The starting design is an 87-residue minibinder with three helices, modelled against MraZ, a transcriptional regulator from Micrococcus luteus. All structures and outcomes here come from computation, not measurement.

Target sequence: MFLGTYTPRLDEKSRLILPAKFREELAEGLVLTRGQERCIYVFSAREFERVHEQMRSAPLSSRQARDYIRVFLSGASDEVPDKQGRVTVPAPLRQYAGLDRDVTVIGAGTRVEIWDSESWNTYLAEQEAAFSETDEDVLPGVF

Starting design: GDEPMDDLKGMYERVMELKAEGDKEALRAFITFFMMYLNYLMQNLNASGDESPSARRRKRVIPLLQRFLNRELVKVQAEMAAEAAAQ

Computed backbone of the complex, before any changes:
Amino acid sequence: MFLGTYTPRLDEKSRLILPAKFREELAEGLVLTRGQERCIYVFSAREFERVHEQMRSAPLSSRQARDYIRVFLSGASDEVPDKQGRVTVPAPLRQYAGLDRDVTVIGAGTRVEIWDSESWNTYLAEQEAAFSETDEDVLPGVF
Amino acid sequence: GDEPMDDLKGMYERVMELKAEGDKEALRAFITFFMMYLNYLMQNLNASGDESPSARRRKRVIPLLQRFLNRELVKVQAEMAAEAAAQ
Repeated sequence: MFLGTYTPRLDEKSRLILPAKFREELAEGLVLTRGQERCIYVFSAREFERVHEQMRSAPLSSRQARDYIRVFLSGASDEVPDKQGRVTVPAPLRQYAGLDRDVTVIGAGTRVEIWDSESWNTYLAEQEAAFSETDEDVLPGVF
Repeated sequence: GDEPMDDLKGMYERVMELKAEGDKEALRAFITFFMMYLNYLMQNLNASGDESPSARRRKRVIPLLQRFLNRELVKVQAEMAAEAAAQ
């Protein structure tokens, strides 16, 4: 499980050092993908296989769902961190996320996310509004 | 309902099935996928400017699903961590 916020920098070769707490789970391989808020999602290779299996077996029939899955998988990049825990962020993903030198790496539970630091600060400021909890018994009635 | 809303209902029912079956790894992975798909749908709805009744219904339902799934994800991750620590 990935938690916390870290602010590494990309080096001149577009690599970042993974937070020490994340390295063990990611050491045997990871997958970088496009995130929906113009960030990069990072999965361990092991977790990505589980997510992919659930995508294949999901009860989805719409074209929109198939298009999403195709774009998501085609944009994914397999990587293995080096001995120092560095990962190269491919140019297409850096461009998608608008990454500059200063990045913010967060633990988001089942995945890690890589954000441009300025973009992250803007996003976080927008999300600080209070939320009400919703009783889960309400959901069946909204269908 | 239309196909996108039927898909959401089926996905919700699948969560409930996985909870009942007790397959925590599958539940975690399915919720992870479902939350990513909901983000994609919401982004598309916001970008399209679609104000049809169907789009408005999805804009109301998707946030409810997102909050429900976040709570379920936190629960299942905590249960899995506790089980790992006990071994």

The binder's second helix lays F33, M36 and Y37 across a hydrophobic patch that includes target L60, Y68 and F72. Its first helix meets the target's P59–S62 loop and, with the third, flanks the target's tail. Each design mutates the best binder so far, called the parent.

## Design 1

Q: Binder Y37 rests against target A65 and Y68, while R67 grazes target E133. What do Y37F and R67P do?

A: They are predicted to boost binding, and both carry forward. F37 adds target L60, so losing the hydroxyl may suit this greasy patch. P67 only brushes target E136, though its contribution cannot be separated.

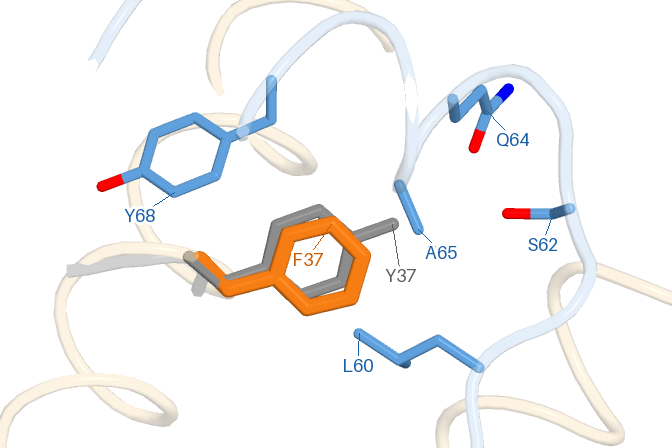
Y37F near target L60, A65 and Y68, with the old side chain gray, the new one orange and target residues blue. The close-ups each come from a single predicted structure, whose polar contacts are dashed; the discussion ignores those that don't recur across predictions.

## Design 2

Q: What about M5F and Q77Y, where M5 skims target F143 and Q77 meets target M1 and T110?

A: Predicted binding holds steady, and the parent stays. F5 settles against target F143 and Y77 hydrogen-bonds to the backbone of target G109 and T110, without evident benefit.

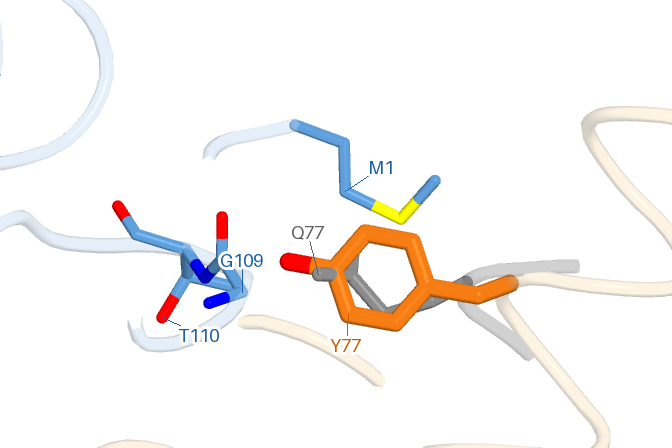
Q77Y beside target M1, G109 and T110.

## Design 3

Q: F30 leans on target Q54, and L41 on target Q64. How do F30Y and L41Q fare?

A: The pair is predicted to diminish binding sharply. Y30 keeps its partner, but Q41 hardly reaches target Q64, and binder F37 loses target L60. Added polarity may unsettle the second helix's packing.

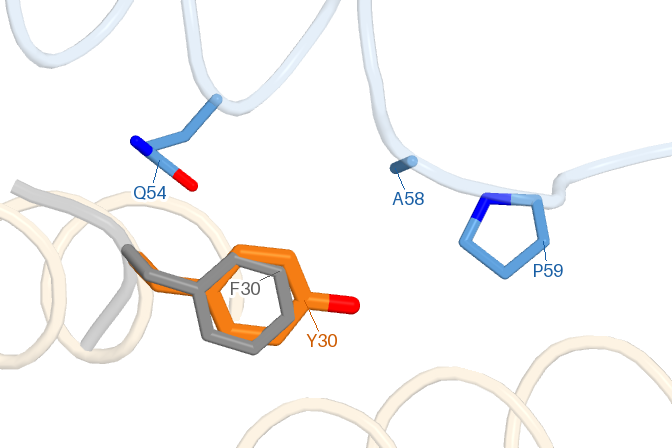
F30Y with target Q54, A58 and P59.

## Design 4

Q: P4 touches target S62, and Q77 touches target M1 and T110. Do P4V and Q77E matter?

A: Modelled binding barely moves, so neither is kept. V4 meets target Q64 and E77 hydrogen-bonds to target T110's backbone, perhaps offsetting lost contacts with target P59 and L60.

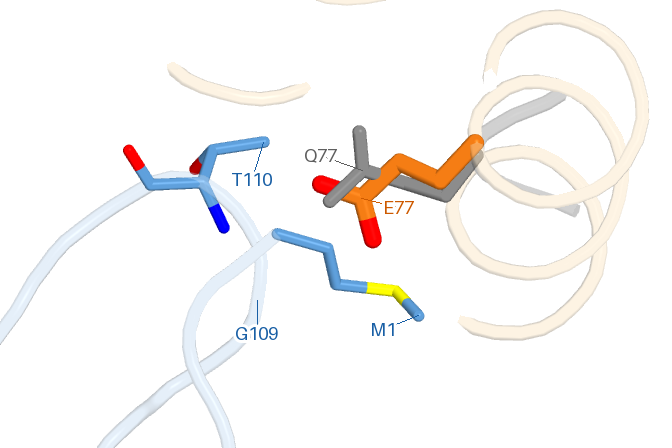
Q77E near target M1, G109 and T110.

## Design 5

Q: What follows from A26K and N39G, given that A26 grazes target Q54 and N39 lies against target Q36?

A: Binding is predicted to stay level, leaving the parent in place. K26 engages target Q54 while G39 nearly lets go of target Q36, possibly an even trade.

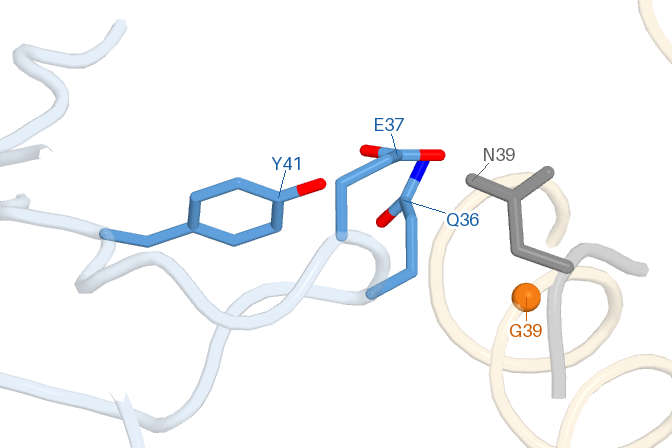
N39G beside target Q36, E37 and Y41.

## Design 6

Q: P67 and R71 both skim target E136, and R71 also target D137. What happens with P67L and R71N?

A: Predicted binding diminishes. Both new residues contact target T134, and N71 hydrogen-bonds to target E136, so the contacts do not explain the decline.

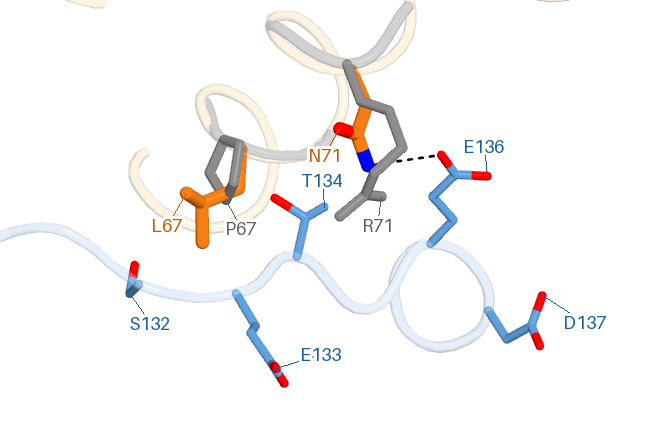
R71N and P67L near target T134, E136 and D137.

## Design 7

Q: R28 touches target T110 and forms a salt bridge with target E47, close to the target's positive R50. Y40 sits on target Y68. How do R28N and Y40W compare?

A: Together they boost predicted binding and become the parent. N28 hydrogen-bonds to target E47 and T110, while W40 spans target Q64, D67 and Y68. Relief of charge repulsion, the broader ring, or both may help.

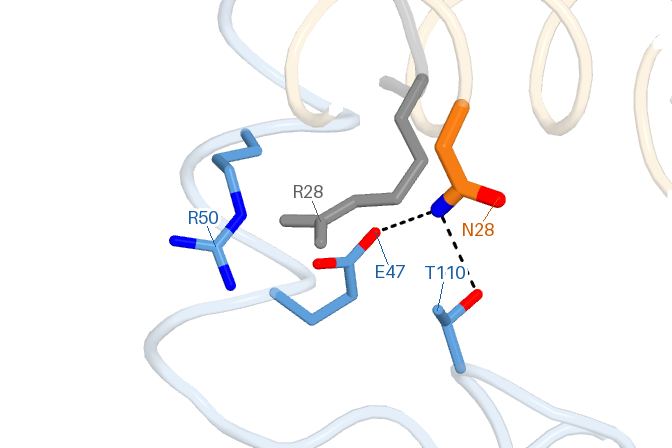
R28N among target E47, R50 and T110.

## Design 8

Q: W40 now covers target Q64, D67 and Y68, while N70 has no lasting target partner. What do W40Y and N70F bring?

A: They are expected to diminish binding. Y40 retains only target Y68, and F70 finds no partner. The smaller footprint or the unengaged hydrophobic ring could be responsible.

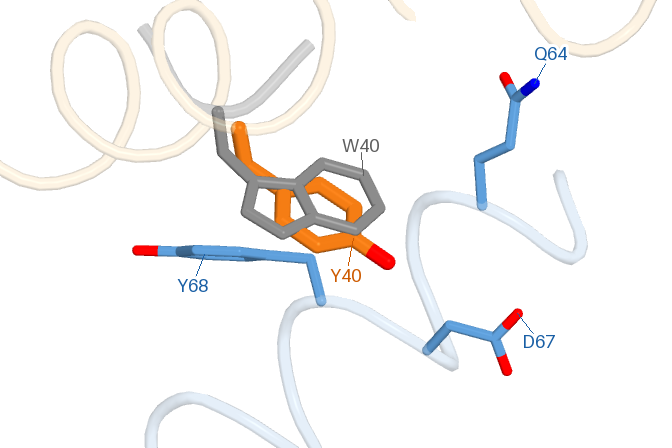
W40Y against target Q64, D67 and Y68.

## Design 9

Q: F33 nestles among target M55, A58, L60 and Y68, W40 spans target Q64, D67 and Y68, and L64 contacts target T134 and V142. What about F33I, W40H and L64I?

A: This trio diminishes computed binding. I33 reaches just target V51 and M55, H40 keeps target Y68, and I64 keeps target V142. Replacing two large aromatics probably leaves the patch less well covered.

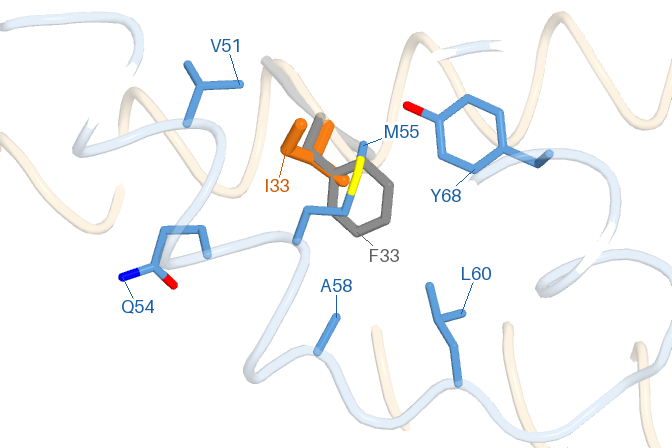
F33I amid target V51, M55, L60 and Y68.

## Design 10

Q: F30 contacts target Q54 and P59, and R71 hydrogen-bonds to target T134's backbone. Where do F30Y and R71K lead?

A: Binding is predicted to diminish slightly. Y30 loses target P59, as do binder M11 and R14, and K71 holds no steady contact. Either loss might account for the dip.

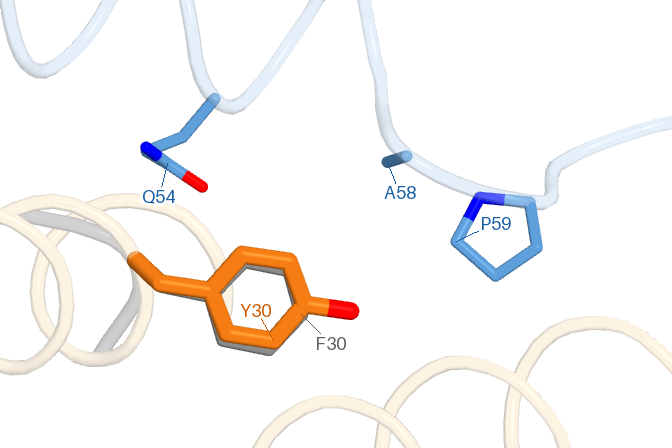
F30Y beside target Q54, A58 and P59.

## Design 11

Q: E3 meets target S62, F37 meets target L60, A65 and Y68, and W40 meets target Q64, D67 and Y68. How do E3L, F37Y and W40T perform?

A: They slightly diminish modelled binding. L3 merely brushes the loop, Y37 gives up target L60, and T40 touches only target Y68, suggesting that thinner packing is the cost.

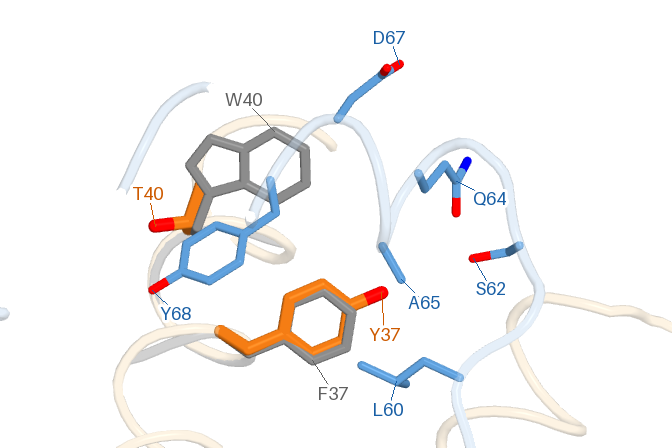
F37Y and W40T near target L60, Q64, A65 and Y68.

## Design 12

Q: P4 touches target Q64, M11 lies on target P59 and L60, and W40 still covers target Q64, D67 and Y68. What comes of P4I, M11G and W40Y?

A: They are predicted to boost binding slightly, making a new parent. I4 keeps target Q64, which binder F37 now also reaches, but G11 and Y40 both shed contacts. The gain has no clear structural explanation.

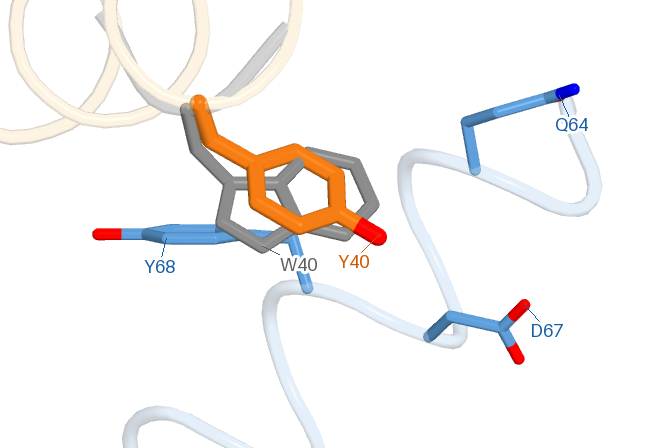
W40Y with target Q64, D67 and Y68.

## Design 13

Q: N28 hydrogen-bonds to target E47 and T110, and N39 to target Q36's backbone. What is the effect of N28Y and N39Y?

A: The prediction is diminished binding. Y28 bonds to the backbone of target A108 and T110, and Y39 to that of target E37. Bonds to target E47 and Q36 disappear, so bulky rings may disrupt these polar sites.

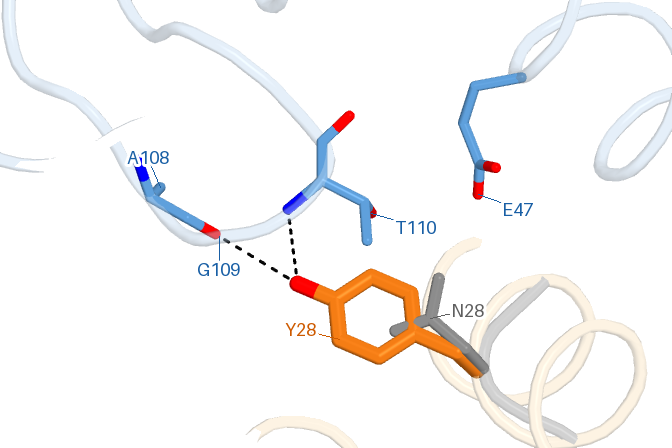
N28Y near target E47, A108 and T110.

## Design 14

Q: L8 grazes target F143, E25 forms a salt bridge with target R50, and Q43 skims target Q36. Do L8M, E25D and Q43N shift anything?

A: Expected binding is essentially unchanged, and the parent remains. D25 preserves the salt bridge, and the other two positions probably contribute little.

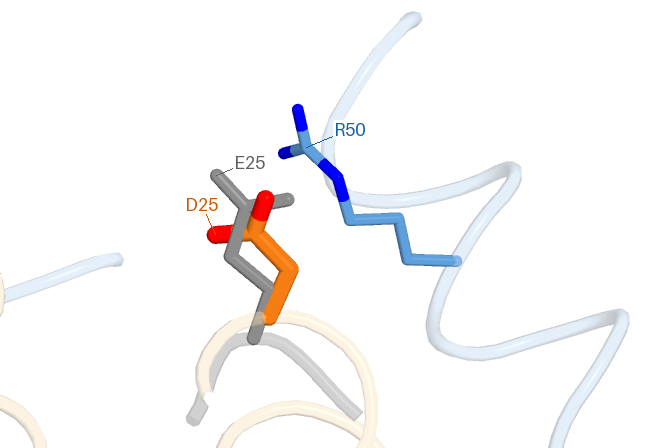
E25D facing target R50.

## Design 15

Q: F30 rests on target Q54 and A58, while M35's backbone hydrogen-bonds to target Q36. What do F30Y and M35Q yield?

A: They are predicted to diminish binding. Q35 keeps the backbone bond, but Y30 loses target A58. Every design with F30Y falls behind, hinting that the hydroxyl fits poorly, though it is never tested alone.

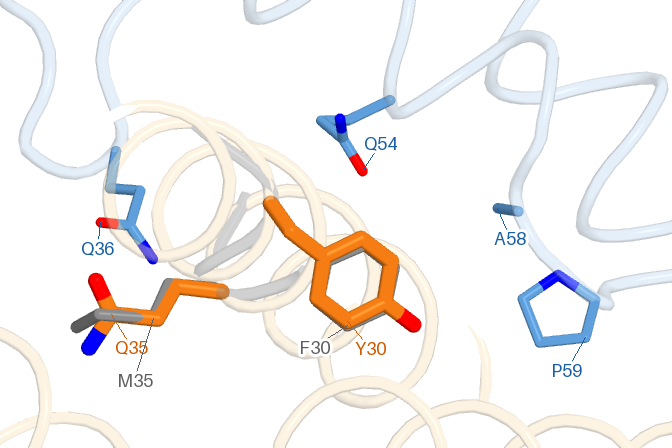
F30Y and M35Q with target Q36, Q54, A58 and P59.

## What MraZ wants from a binder

Design 12 is the best overall: GDEIMDDLKGGYERVMELKAEGDKEALNAFITFFMMFLNYLMQNLNASGDESPSARRRKRVIPLLQPFLNRELVKVQAEMAAEAAAQ

It carries P4I, M11G, R28N, Y37F and R67P, which together are predicted to boost binding greatly over the start.

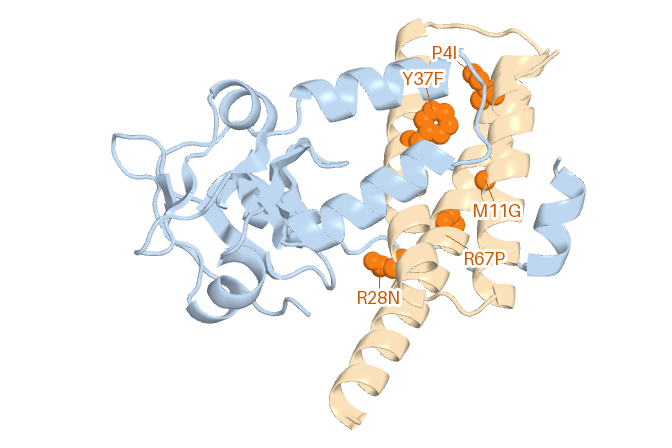
The final complex, with the target pale blue, the binder pale orange and side chains that differ from the start as orange spheres.

The predictions favor a hydrophobic second helix, with phenylalanine at binder positions 30, 33 and 37 covering target A58, L60 and Y68. Position 40 accepts tyrosine or tryptophan, depending on accompanying mutations. At the edges, they favor an acid at binder position 25 facing target R50, and compact, neutral hydrogen-bonding residues at 28 and 39. The best design also retains binder D7 against the target's S61–S62 loop, and binder Y12, V61 and F68 against its tail, although none is varied.

The changes to avoid, all judged in combinations, are hydroxyls at binder positions 30 and 37, a smaller residue at 33, a polar one at 41, and bulky rings at 28 and 39.